A minibinder against a bacterial DUF1963 domain

The surface that this binder covered on its target, a bacterial DUF1963 domain-containing protein, was made largely of loops, with a helical patch to one side. Exposed aromatic rings lay among acidic side chains and backbone groups available for hydrogen bonding. All structures and binding outcomes described here came from a structure prediction model, and none was measured.

Target sequence: MTILPRVIRPFQRTAWIPLIKEGDNSVLSSKFGGTPWLAQDEQWPRCQHCGQPMPLFLQLNLNRLPEPVNETFGAGLLQLFYCTNTEPHCESECEAFFPFTQGKLVRVVEHDGCERSGEFPKNLQNFEPKWIVDWRGVSDYPGWEEGYASGIELSDAEWEQLTEAGFPRSGAKLAGWPLWIQGIEYPHCPICQSRMRLVFQLDSDDHVAYQFGDAGCGHITQCLIHHSQVAFAWACS

Starting binder, 76 residues: GLSKGEIKYAEKLAEKTIKLIEKGKYQTAYNNSQQLVYNDPRIAREVFEFLKEFLEDNADNPDVKRIYEYLKSALA

This is the structural model for those sequences.
Amino acid sequence: MTILPRVIRPFQRTAWIPLIKEGDNSVLSSKFGGTPWLAQDEQWPRCQHCGQPMPLFLQLNLNRLPEPVNETFGAGLLQLFYCTNTEPHCESECEAFFPFTQGKLVRVVEHDGCERSGEFPKNLQNFEPKWIVDWRGVSDYPGWEEGYASGIELSDAEWEQLTEAGFPRSGAKLAGWPLWIQGIEYPHCPICQSRMRLVFQLDSDDHVAYQFGDAGCGHITQCLIHHSQVAFAWACS
Amino acid sequence: GLSKGEIKYAEKLAEKTIKLIEKGKYQTAYNNSQQLVYNDPRIAREVFEFLKEFLEDNADNPDVKRIYEYLKSALA
């Protein structure tokens, strides 16, 4: 049992660790990789830089989240498609830090309940699908970045104690505190300029067989008011 | 202006950048600088103030000079 500094207790958040089964399920289910829900006649999303189809990294059914956060992020399917093309080298990696750039598609779609996906591209190299069947709630705490910026009065040794205890949590997670690699990186909503909040953290080779640069970590964020405004960016060491 | 906490955060970011440069991780330090300027120019200016003397003193190294010139230009 790790004893944490008393001052940090009010800053606890629940992070939700996805529990997975290998394989694909309904096109309406939460998943890593596999088959997205697409509207009738919608073509599979393509990278705006290189034109190649982009694999699905994550689909979250926002109507089926754990009870405490259910509908917190609105309704519909949150989807992340990200360009993985290396032949010829695509510029999507050069855009890693920029949340609204064109080597990705991050969006929330309203589905019609129909279990229909679009036509599967012939050249798509997709990830082994993993169906998210449930969630496990765990405690999470901020790192030194948000701690100092927010004026939380912990000593350097106490911040080190939190880091050694594994906070903020690494790995794929819904909500909680972002594990920042390169400092605080909250985007601002293009509509209202409010600071966007963490929805989902993606880690390299955690459920998706992909490296964000050198073992990087990516964050999907959403406007608190405009739930259709979502962003994705990643950073590495 | 920045809060007391934000100034402390900027100081810690500057310390991290110095450590990266001392380890020869220049591309990482450069990428972090770009990201910071994009994300929060208020914090970036404070980080640059903490870094300025160190970067100037080490600008004989072309990779360090690149970081210095980027921050100087981007935050002008």

At the start, the binder's first helix laid K8, Y9 and K12 against the target's helical patch around W144 and Y148, while Y9 and K16 hydrogen-bonded to the backbone of target I184 and I181. The second helix set N31 and Y38 against the target's F97–P99 loop, and N32, Q35 and N39 along its Q182–E185 stretch. Every swap below was made in the binder, and each design was compared with the baseline, the best design up to that point.

Q34R, in the second helix, ranked far higher than the starting design. The glutamine had made no steady contact, whereas the arginine formed a salt bridge with target E95 and lay against F98. Its length and positive charge probably let it reach the acid while covering the ring on the way. This design became the baseline.

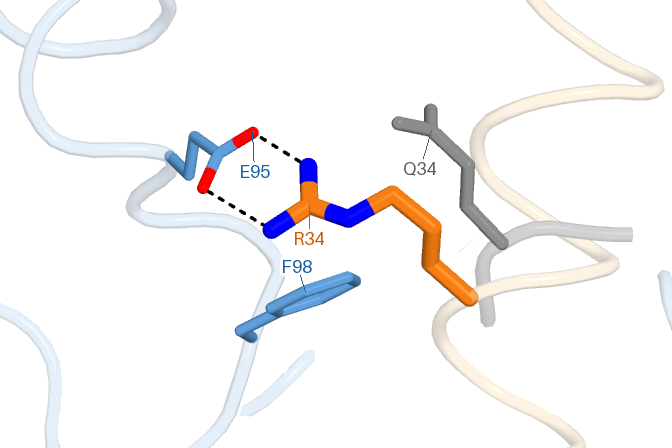
Q34R beside target E95 and F98, with the old side chain in gray, the new one in orange and target residues in blue. Dashes in these pictures mark polar contacts in a single prediction; the text counts only contacts that most of the models share.

E6I+K8E, both in the first helix, was strongly disfavored by the calculation. E6 had rested on target A149, and K8 had lain on Y148 while pairing with D156. The variant could not be placed with confidence. A glutamate facing D156 would be expected to repel it, but the two swaps were not separated, and neither was kept.

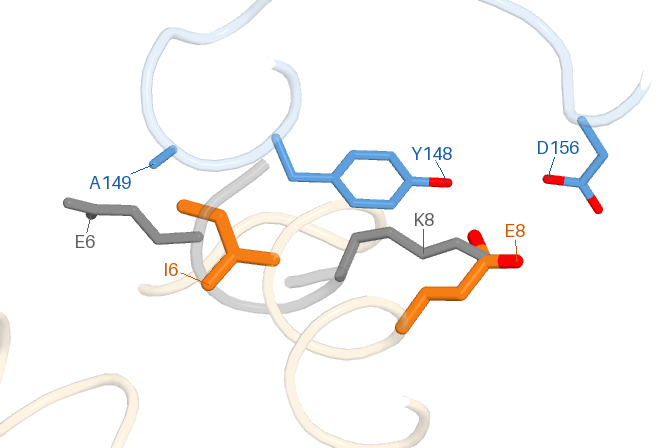
K8E and E6I with target Y148, A149 and D156.

With G5V+N39E, the binder was much less likely to bind, by the model. G5 in the first helix had grazed target Y148 and A149, and N39 in the second had sat against E185. Again no reliable pose emerged. Valine may have crowded a close approach, or glutamate may have repelled E185, or both. The baseline stood.

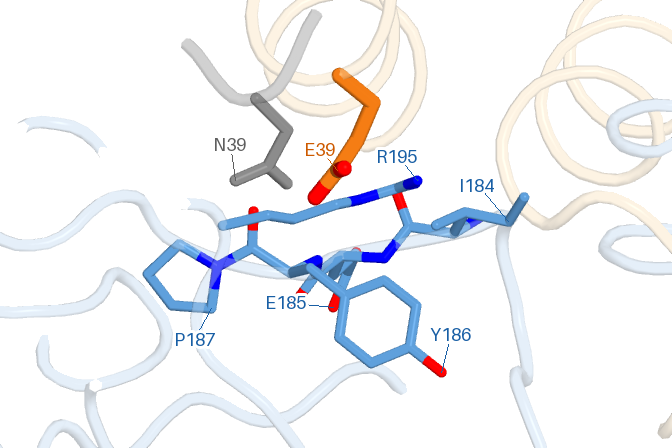
N39E laid onto the earlier design's pose, with target I184, E185, Y186, P187 and R195.

L20Y, in the first helix, ranked far lower and was dropped. The leucine had only brushed target Q182, and the tyrosine variant had no dependable placement. So light a contact explains little, although a large ring may not have fitted there.

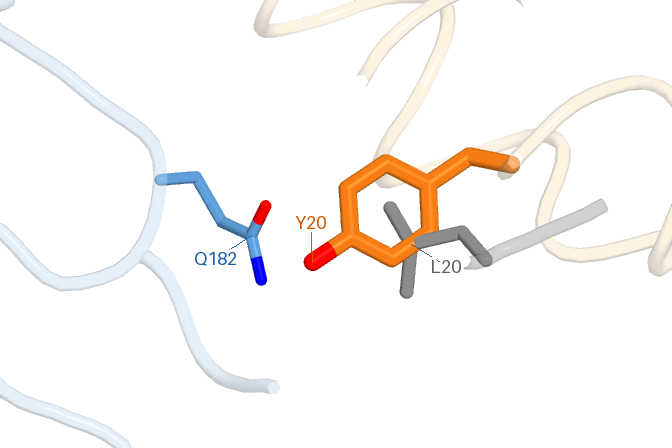
L20Y near target Q182.

The calculation favored Q35K+N58R. In the second helix, Q35 had leaned on target F98 and E185. Lysine kept those contacts, extended onto F97, formed a salt bridge with E185 and hydrogen-bonded to the backbone of F97 and W234. Binder Y38 also settled against F98. Position 58, in the third helix, had no steady target contact before or after. The contacts pointed to the lysine, though this design did not isolate it, and both swaps entered the baseline.

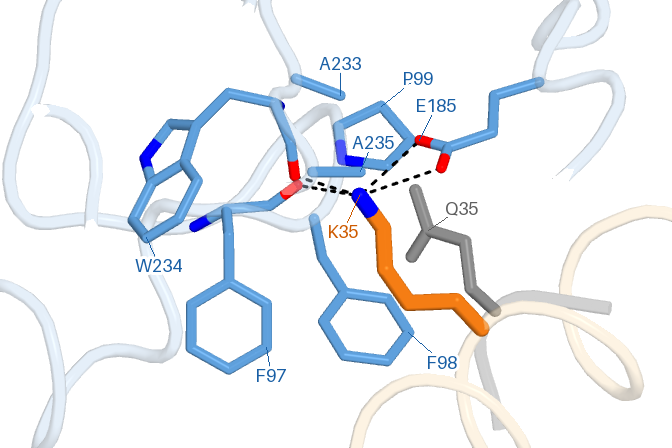
Q35K among target F97, F98, P99, E185, A233, W234 and A235.

K8Y ranked about level with the baseline and was not adopted. Tyrosine lay on target Y148 as the lysine had, and replaced the salt bridge to D156 with a hydrogen bond. A hydrogen-bond donor that covered the ring apparently served as well as a positive charge.

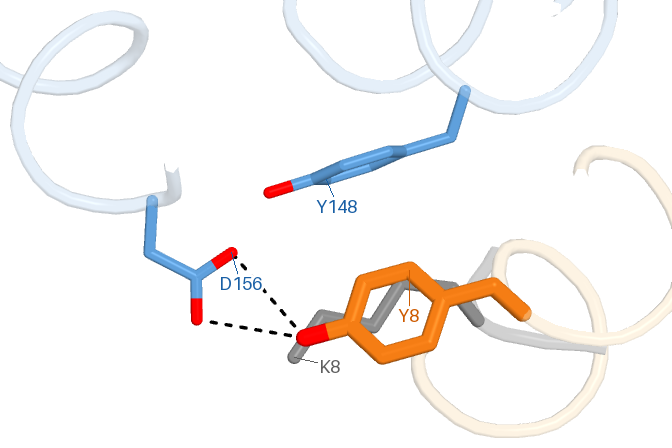
K8Y with target Y148 and D156.

S73E left the predicted likelihood of binding essentially unchanged. Neither side chain at this fourth-helix position held a contact with the target, and serine stayed.

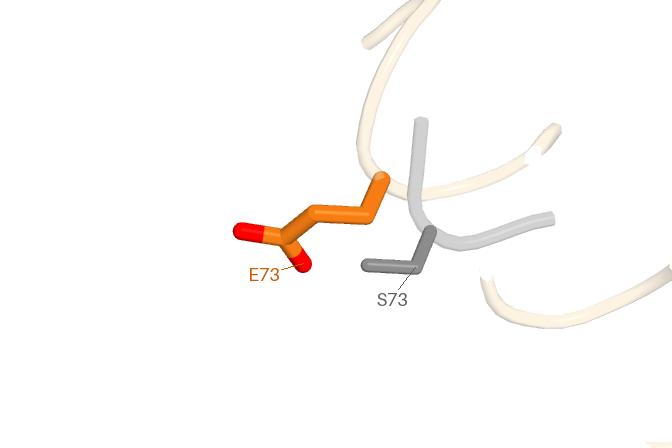
S73E, with no target residue close enough to be drawn.

K35E was heavily disfavored by the calculation, and was discarded. The lysine's bonds to target E185 and the backbone of F97 and W234 gave way to an uncertain pose. Glutamate cannot donate hydrogen bonds to backbone carbonyls, and it probably put like charges together at E185.

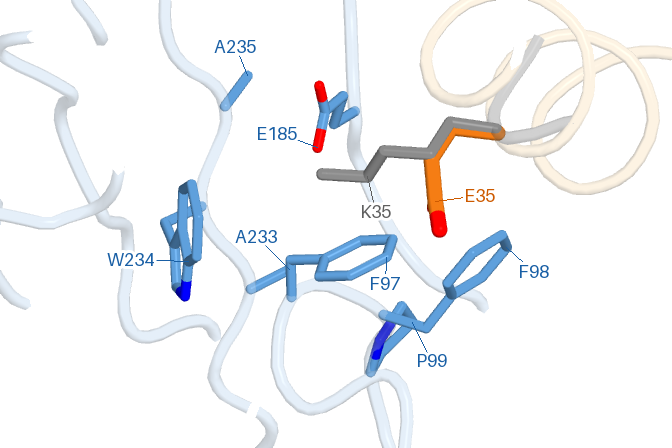
K35E laid onto the earlier design's pose, with target F97, F98, P99, E185, A233, W234 and A235.

For L13V, in the first helix, the ranking hardly moved. Leucine had lightly touched target W144, Q182 and G183, while valine touched only W144, and binder N39 regained its hydrogen bond to the target's I184 backbone. A smaller hydrophobic side chain seemed sufficient, but the baseline kept leucine.

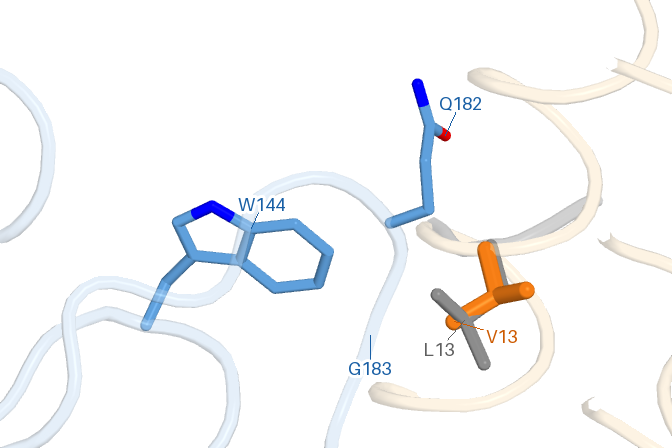
L13V near target W144, Q182 and G183.

S3T made the binder more likely to bind, by the model, and joined the baseline. Neither residue in this loop near the N-terminus made steady contact with the target. The N39 hydrogen bond to the target's I184 backbone returned, but it had also done so with L13V to no benefit, so the contacts did not explain the gain.

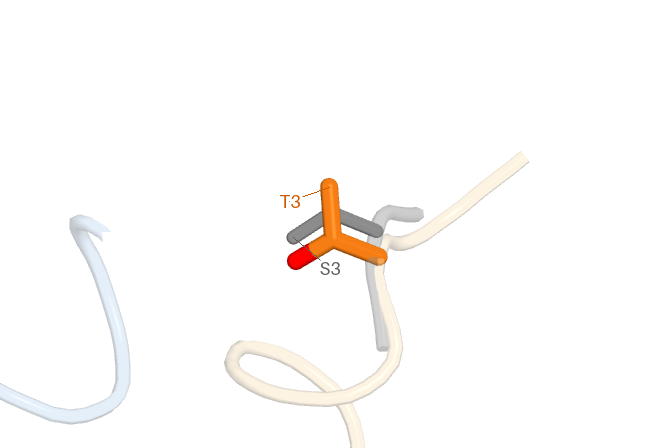
S3T, with no target residue near enough to be shown.

K35I ranked far below the new baseline and was set aside. Isoleucine still lay against target F97, F98 and E185, but made neither the salt bridge nor the backbone hydrogen bonds. Elsewhere, binder K25 lost a salt bridge to target D214, while Y9 gained contact with Y148 and K12 paired with D156. Covering the rings was evidently not enough, and a nonpolar group may have left the polar partners of the lysine unsatisfied.

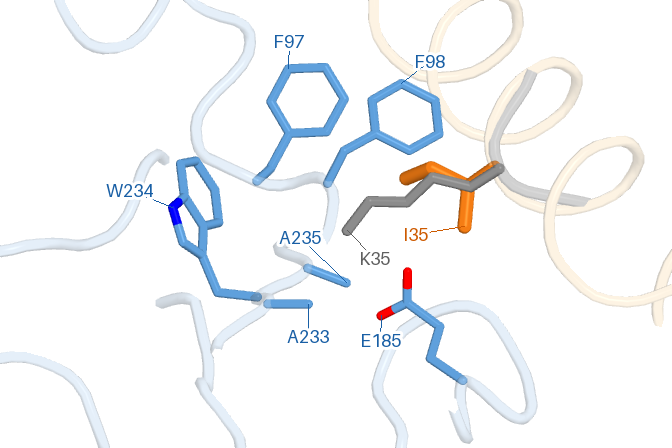
K35I among target F97, F98, E185, A233, W234 and A235.

The calculation disfavored K25E. From the loop between the first two helices, K25 had paired with target D214. Glutamate made no steady contact, and the N39 hydrogen bond to the target's I184 backbone also disappeared. Reversing the charge beside an acid was the likely cost, and lysine was retained.

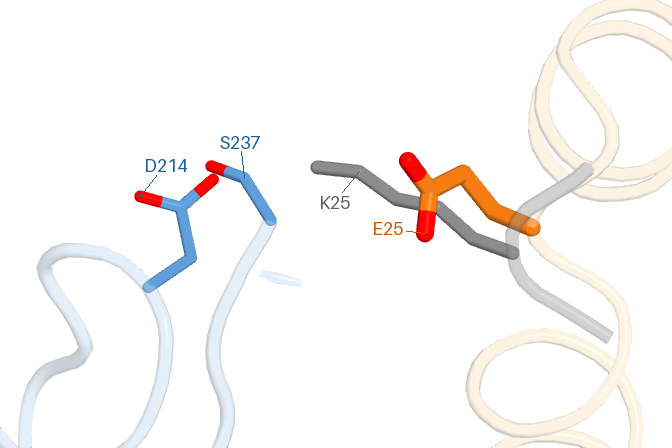
K25E with target D214 and S237.

L20I was neither favored nor disfavored to any real extent. Leucine had skimmed target Q182 and S237, whereas isoleucine rested more fully on S237. Binder Y9 picked up target G183, but K16 lost its contact with Q182, N32 its hydrogen bond to Q182, and K35 its packing against E185. These shifts may have canceled out, and the swap was not kept. Alongside L20Y, it suggested room for a leucine-sized side chain but not for tyrosine.

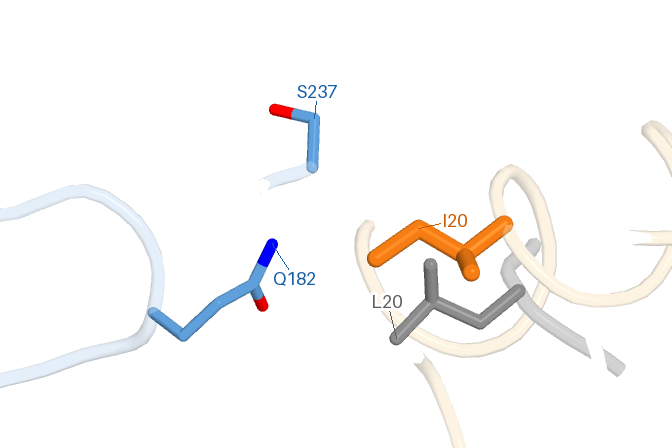
L20I near target Q182 and S237.

By the model, L13D was far less likely to bind, and it was rejected. Aspartate kept only a faint touch on target Q182. Other first-helix contacts went too: binder K8 lost its salt bridge to D156, Y9 left A149 and K16 left W144. Since valine had been tolerated, the trouble was probably a charge in a hydrophobic spot near the tryptophan, rather than the smaller size.

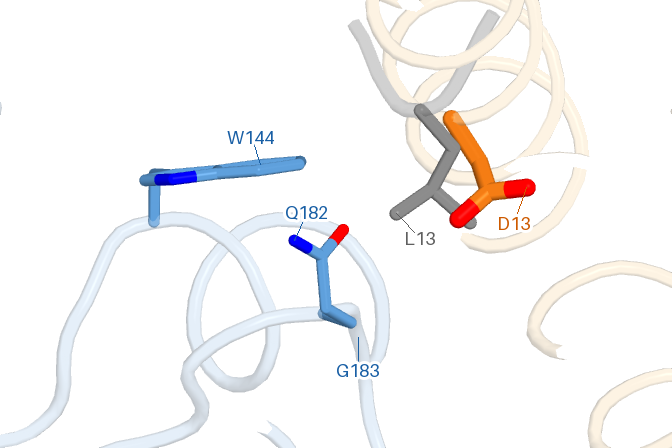
L13D near target W144, Q182 and G183.

K35Y ranked lower and was not carried forward. The ring lay on target F98, P99 and E185, without the lysine's salt bridge or backbone hydrogen bonds. Binder Y38 lost F98 and P99, perhaps displaced by the new ring, and K16 lost W144. New contacts from binder Y9 to target Y148, K12 to D156 and N39 to the Y186 backbone did not compensate. As with glutamate and isoleucine, the missing amine seemed to matter.

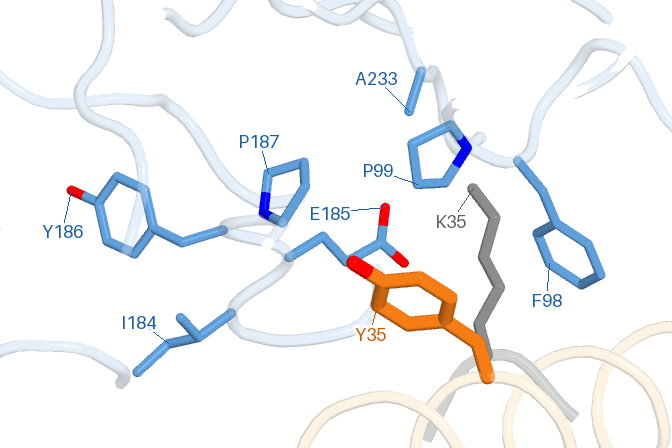
K35Y among target F98, P99, I184, E185, Y186, P187 and A233.

The best design overall was S3T+Q34R+Q35K+N58R, which ranked far higher than the start and had a confidently predicted interface.

Final binder: GLTKGEIKYAEKLAEKTIKLIEKGKYQTAYNNSRKLVYNDPRIAREVFEFLKEFLEDRADNPDVKRIYEYLKSALA

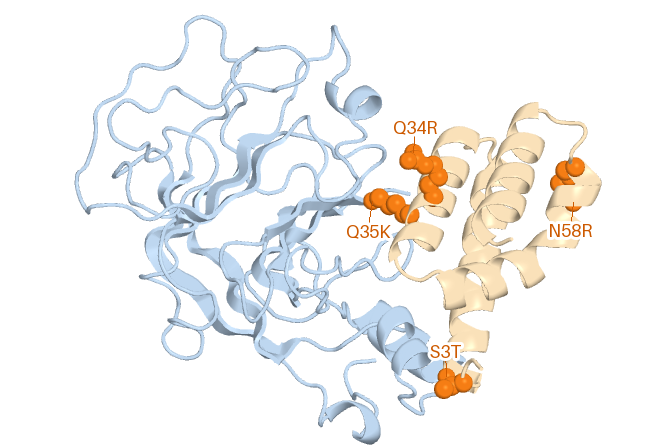
The final complex, with the target in pale blue, the binder in pale orange and side chains that differ from the start as orange spheres.

For this target, the predictions favored long, positive side chains where acids adjoined aromatic rings: binder R34 at target E95 and F98, and K35 at E185 and the backbone of F97 and W234. They also favored K25 opposite target D214, while binder position 8 accepted lysine or tyrosine against Y148 and D156. Positions 13 and 20 suited modest aliphatic side chains. Binder Y9, K12 and K16 covered the target's W144 region, and N31, N32, Y38 and N39 lined its loops, though none of these was tested alone. Threonine at position 3 was favored for reasons the contacts did not reveal. The predictions argued against acids at binder positions 13, 25 and 35, and possibly at 8 and 39, against tyrosine at 20, and against trading the lysine at 35 for a side chain that offered packing without the charge.